Engineer: Which surface of the target, phosphinothricin N-acetyltransferase, does this minibinder cover?

Target sequence: MSPERRPVEIRPATAADMAAVCDIVNHYIETSTVNFRTEPQTPQEWIDDLERLQDRYPWLVAEVEGVVAGIAYAGPWKARNAYDWTVESTVYVSHRHQRLGLGSTLYTHLLKSMEAQGFKSVVAVIGLPNDPSVRLHEALGYTARGTLRAAGYKHGGWHDVGFWQRDFELPAPPRPVRPVTQI

Starting binder: MSEELEDKLIDQYWYIKDQGPNPGDAEKFLKFVNANEDLDDEEFKEALTEFLDENFEENMAEILLIMLE

Analyst: It covers the target's N-terminal stretch from Met1 to Pro7, a loop from Arg99 to Gly101, and two helices, one bearing Thr108 and Lys112, the other Arg135, Ala139 and Leu140. The binder meets them with its first, second and fourth helices. All structures and outcomes here are computed, and none has been verified by measurement.

Engineer: Binder Phe29, in helix 2, only grazes target Met1. What's the predicted effect of F29E on binding?

Analyst: Negative. The mutant can't be placed on the target with confidence, so contacts offer no explanation. Perhaps the ring supports the binder's own fold in a way a charged side chain can't. The starting design remains the parent, the one we build on.

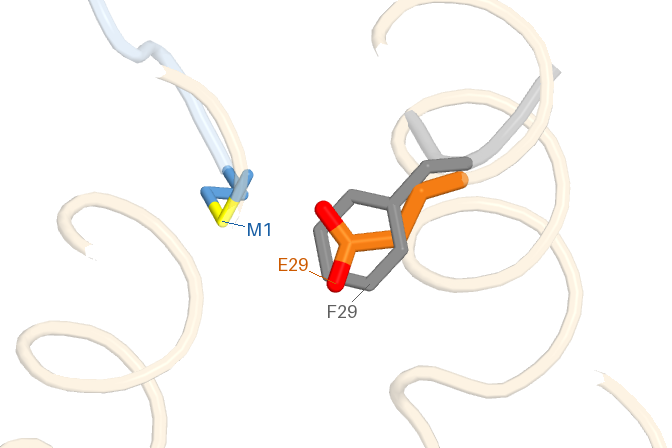
F29E is laid onto the parent's pose near target Met1, with the old side chain gray, the new one orange and the target residue blue. Dashes in these pictures mark polar contacts in a single prediction; some don't hold up in repeat predictions, and the text doesn't count them.

Engineer: Binder Asp11, in helix 1, forms a salt bridge with target Arg99. Your verdict on D11G: tighter, looser or the same?

Analyst: Much tighter, by prediction. Gly11 itself just brushes target Leu100, but binder Glu4 and Asp7 now rest against Arg99, and binder Lys8 makes a backbone-to-backbone hydrogen bond with it. Removing the side chain probably lets the helix settle closer to the loop. This mutant becomes the parent.

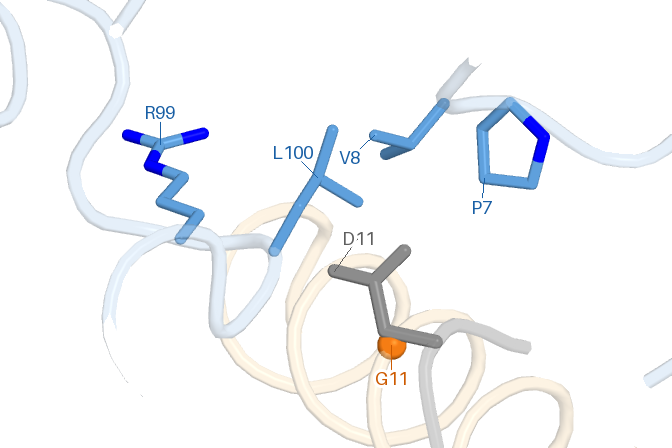
D11G is shown with target Pro7, Val8, Arg99 and Leu100.

Engineer: Binder Met67, in helix 4, lies against target Gly101 and Ser104, and the binder's terminal Glu69 pairs with target Arg135. Does M67F+E69L strengthen the hold?

Analyst: No, predicted binding gets weaker. Phe67 keeps the methionine's partners and adds target Leu100, while Leu69 touches Arg135 without a salt bridge. The lost charge pair may be responsible, but this mutant can't separate the two substitutions. The parent stays.

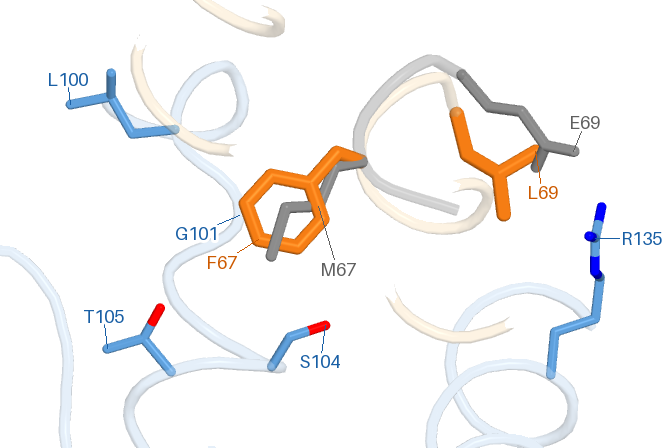
M67F+E69L is shown with target Leu100, Gly101, Ser104, Thr105 and Arg135.

Engineer: E69K reverses the charge of that same glutamate facing target Arg135. Is this mutant predicted to bind more strongly?

Analyst: No, it appears to bind far more weakly, and is dropped. No reliable bound arrangement emerges. A likely cause is that lysine turns attraction to the arginine into repulsion.

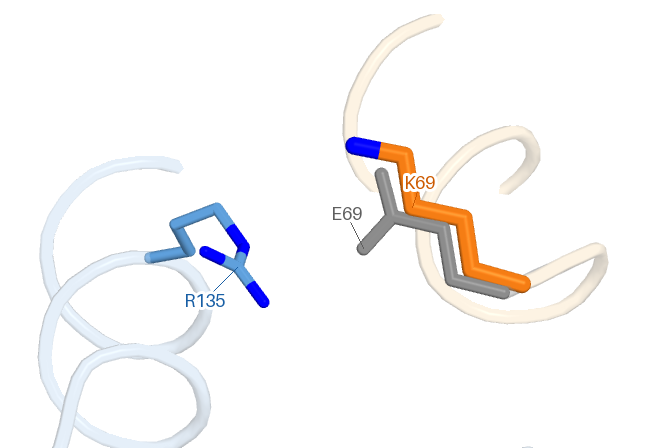
E69K is shown with target Arg135.

Engineer: Binder Gln19, in helix 1, touches target Thr108 and hydrogen-bonds to Lys112. Q19T+M67S changes it along with the methionine beside target Gly101 and Ser104. What's the effect?

Analyst: Negative in the prediction, so neither is kept. Thr19 still meets Thr108 and has a backbone hydrogen bond with Lys112, but Ser67 hardly reaches Gly101. At target Arg99, binder Glu4 gains a salt bridge, while Asp7 loses its contacts and Lys8 its backbone bond. Reduced packing at position 67 could matter, though either substitution might contribute.

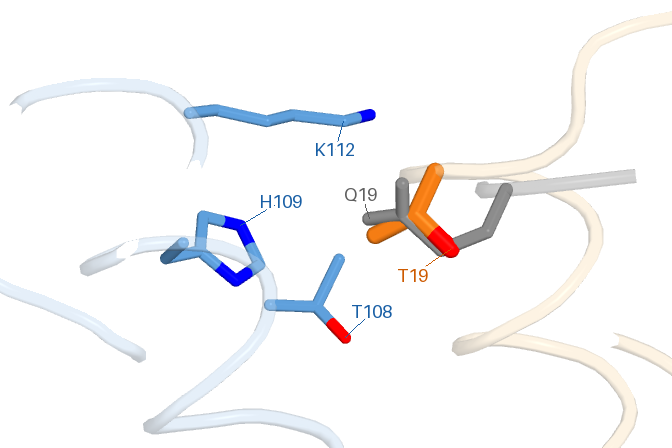
Q19T is shown with target Thr108, His109 and Lys112.

Engineer: Binder Glu3, early in helix 1, makes only glancing contact with target Arg99. Is E3S tighter, looser or the same?

Analyst: About the same, as modelled. Ser3 is just as marginal to Arg99, which suggests this position contributes little to the interface. The parent keeps Glu3.

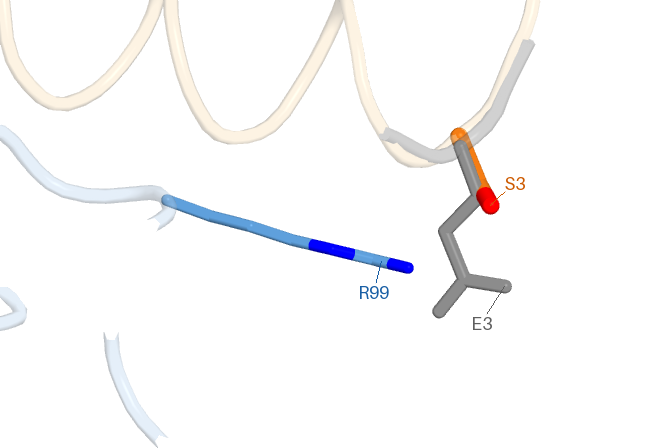
E3S is shown with target Arg99.

Engineer: Q19N+I63V shortens two binder residues: Gln19, at target Thr108 and Lys112, and Ile63 in helix 4, against target Ala139 and Leu140. Does it strengthen the hold?

Analyst: Yes, it strengthens predicted binding. Asn19 keeps the Lys112 hydrogen bond but leaves Thr108, and Val63 retains both hydrophobic partners. Shorter side chains may fit more comfortably, but the contacts don't explain the gain, and neither substitution can take the credit alone. Both enter the parent.

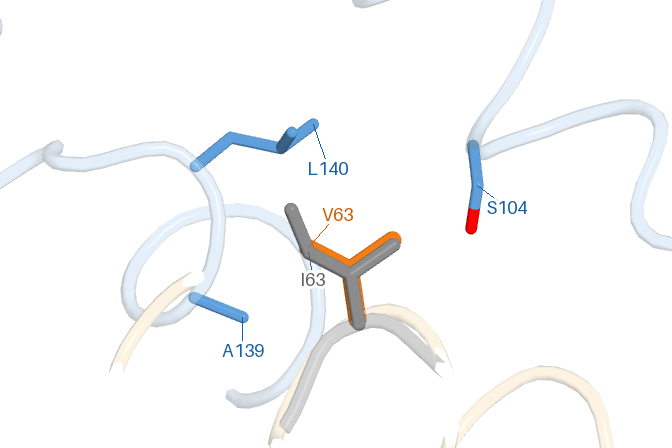
I63V is shown with target Ser104, Ala139 and Leu140.

Engineer: Binder Leu9, in helix 1, sits against target Met1. Is the L9V mutant predicted to bind more strongly?

Analyst: No, it appears to bind more weakly. Val9 still touches Met1, and binder Glu37 gains a hydrogen bond to that residue's backbone, but binder Met67 loses target Ser104. Valine is shorter and less suited to helices, which may alter how the binder sits. Leu9 stays.

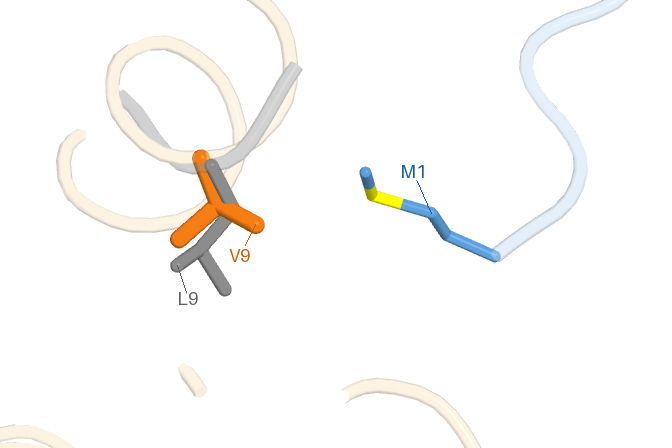
L9V is shown with target Met1.

Engineer: Back to binder Glu69 and its salt bridge with target Arg135. What's the effect of E69L alone?

Analyst: Negative, as computed. Leu69 leans on Arg135 without pairing with its charge, and binder Met67 loses target Ser104. With leucine unfavorable and lysine far more so, the negative charge seems to be what counts here. The parent retains Glu69.

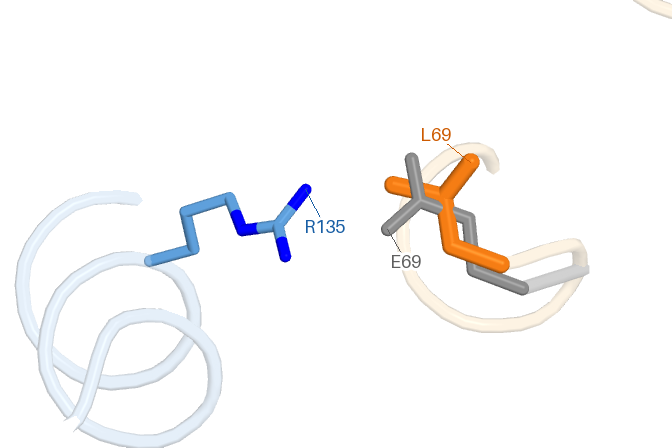
E69L is shown with target Arg135.

Engineer: Binder Asp7, in helix 1, lies against target Arg99 and forms a salt bridge with it, while binder Val33, in helix 2, touches target Met1. Your verdict on D7E+V33Y?

Analyst: Looser, the prediction says. Glu7 preserves both Arg99 interactions. Tyr33 contacts Met1 and hydrogen-bonds to its backbone, and binder Phe29 gains contact too. However, binder Leu9 and Leu30 lose Met1, and Asn34 loses its hydrogen bond there. The bulky ring may disrupt that cluster, though its effect isn't isolated. Neither substitution carries forward.

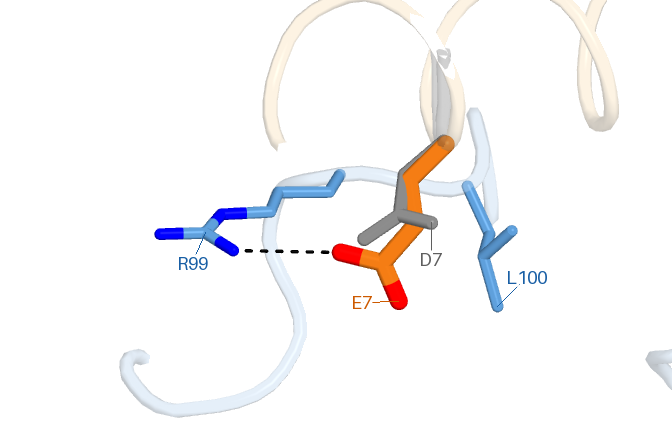
D7E is shown with target Arg99 and Leu100.

Engineer: Binder Asn19 hydrogen-bonds to target Lys112. Does N19F strengthen how the binder holds on?

Analyst: Yes, binding is expected to strengthen. Phe19 gives up the hydrogen bond and lies across target Thr108, His109 and Lys112. A broad ring covering this helix face is probably worth more than an exposed polar bond that competes with water. This is the new parent.

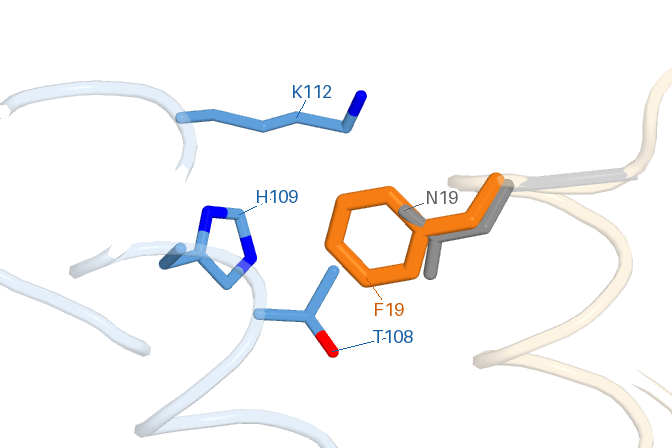
N19F is shown with target Thr108, His109 and Lys112.

Engineer: L9Y puts a ring in place of the binder leucine that touches target Met1. Is this mutant predicted to bind more strongly?

Analyst: No, it appears to bind much more weakly. Tyr9 finds no stable partner on the target. Binder Glu6 and Ile10 pick up target Pro3, and binder Asp7 pairs with target Arg5, while both Glu4 and Asp7 let go of target Arg99. That suggests helix 1 shifts to accommodate the ring. Given the valine result, leucine's size and shape seem to suit this spot, and it stays.

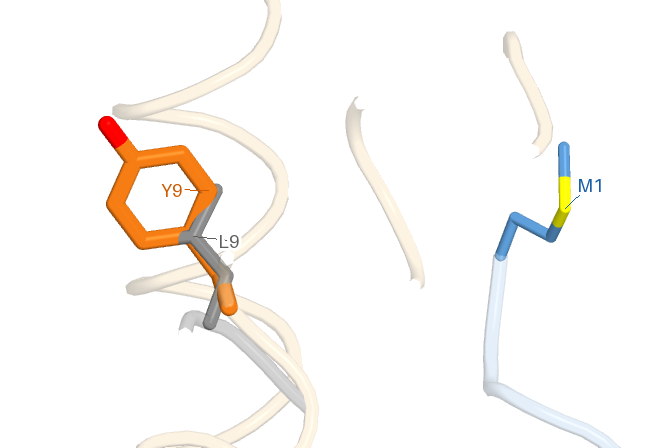
L9Y is shown with target Met1.

Engineer: Binder Glu62, in helix 4, has a salt bridge to target Arg135 and touches Ala139. What does E62D do?

Analyst: Neutral, by prediction. The shorter Asp62 keeps Ala139 but loses the salt bridge. That bridge seems dispensable, perhaps because binder Glu69 also pairs with Arg135. The parent is unchanged.

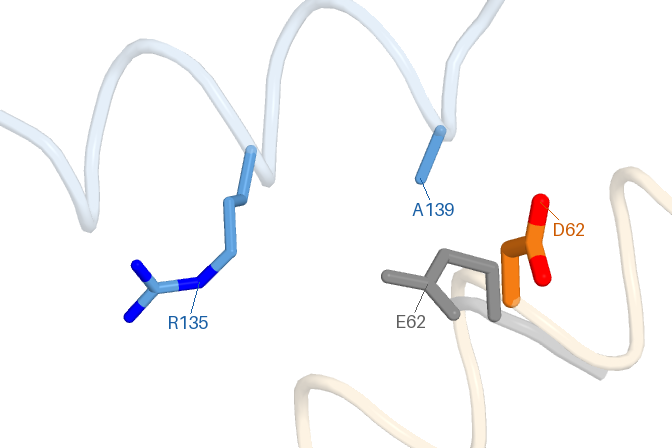
E62D is shown with target Arg135 and Ala139.

Engineer: Binder Asn59, also in helix 4, skims target Ala139. Is N59R tighter, looser or the same?

Analyst: Roughly the same in the model. Arg59 reaches target Gly141 but comes near the like charge of target Arg166, and binder Glu62 loses its bridge to Arg135. Added contact and repulsion may cancel out. Asn59 remains.

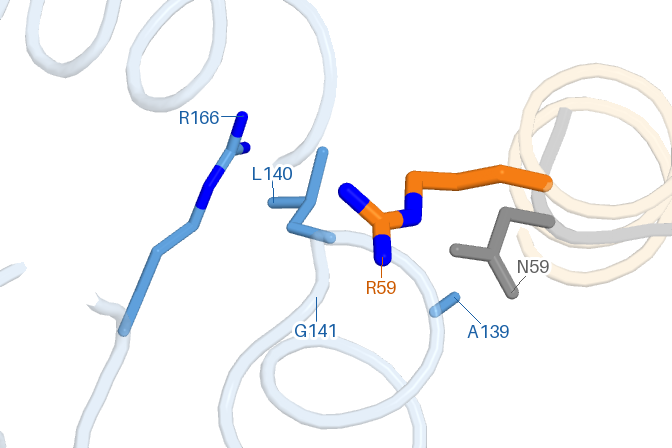
N59R is shown with target Ala139, Leu140, Gly141 and Arg166.

Engineer: Binder Tyr13, in helix 1, rests on target Met1 and Pro3. Does Y13L strengthen the hold?

Analyst: No, predicted binding gets far weaker, so Tyr13 stays. Leu13 touches the same residues, but binder Trp14 loses Pro3, and target Arg135 loses its bridge with binder Glu62 and its contact with Ile66. New contacts form from binder Ile10, Ile66 and Glu69 to target Leu100, Ala139 and Arg135, respectively. Such scattered changes suggest the tyrosine ring helps set the whole binder's orientation.

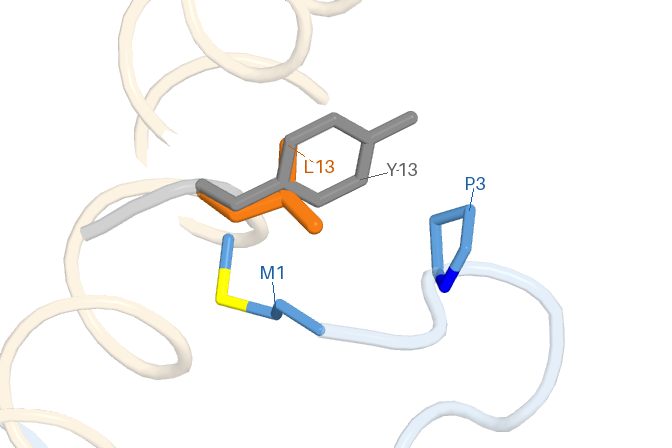
Y13L is shown with target Met1 and Pro3.

Engineer: Which design comes out best overall?

Analyst: The one carrying D11G+Q19F+I63V, which is predicted to bind far better than the start and has a confidently modelled interface.

Its sequence: MSEELEDKLIGQYWYIKDFGPNPGDAEKFLKFVNANEDLDDEEFKEALTEFLDENFEENMAEVLLIMLE

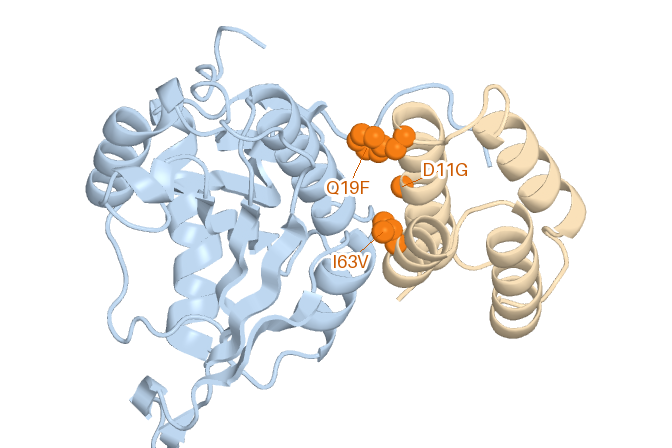
The whole final complex is shown with the target pale blue, the binder pale orange and the side chains that differ from the start as orange spheres.

Engineer: So what does this target want from a binder?

Analyst: The predictions favor a hydrophobic surface around target Met1 to Pro7, with leucine at binder position 9 and tyrosine at 13. Binder Ile10, Trp14, Leu30 and Val33 add to it, while binder Asp18 pairs with target Arg6 and Tyr15 hydrogen-bonds to target Thr108, though none of these is varied alone.

They also favor glycine at binder position 11, apparently letting Glu4, Asp7 and Lys8 engage target Arg99, and phenylalanine at 19 against target Thr108, His109 and Lys112. Helix 4 supplies nonpolar contacts through Val63, Ile66 and Met67, followed by an acidic residue at 69 for target Arg135. Binder positions 3, 59 and 62 tolerate the substitutions tried.

On the binder, the predictions argue against removing or reversing the charge at 69, putting valine or tyrosine at 9, trading Tyr13 for leucine, or replacing Phe29 with glutamate. Changing Met67 or enlarging Val33 also looks risky, though that evidence comes only from paired substitutions.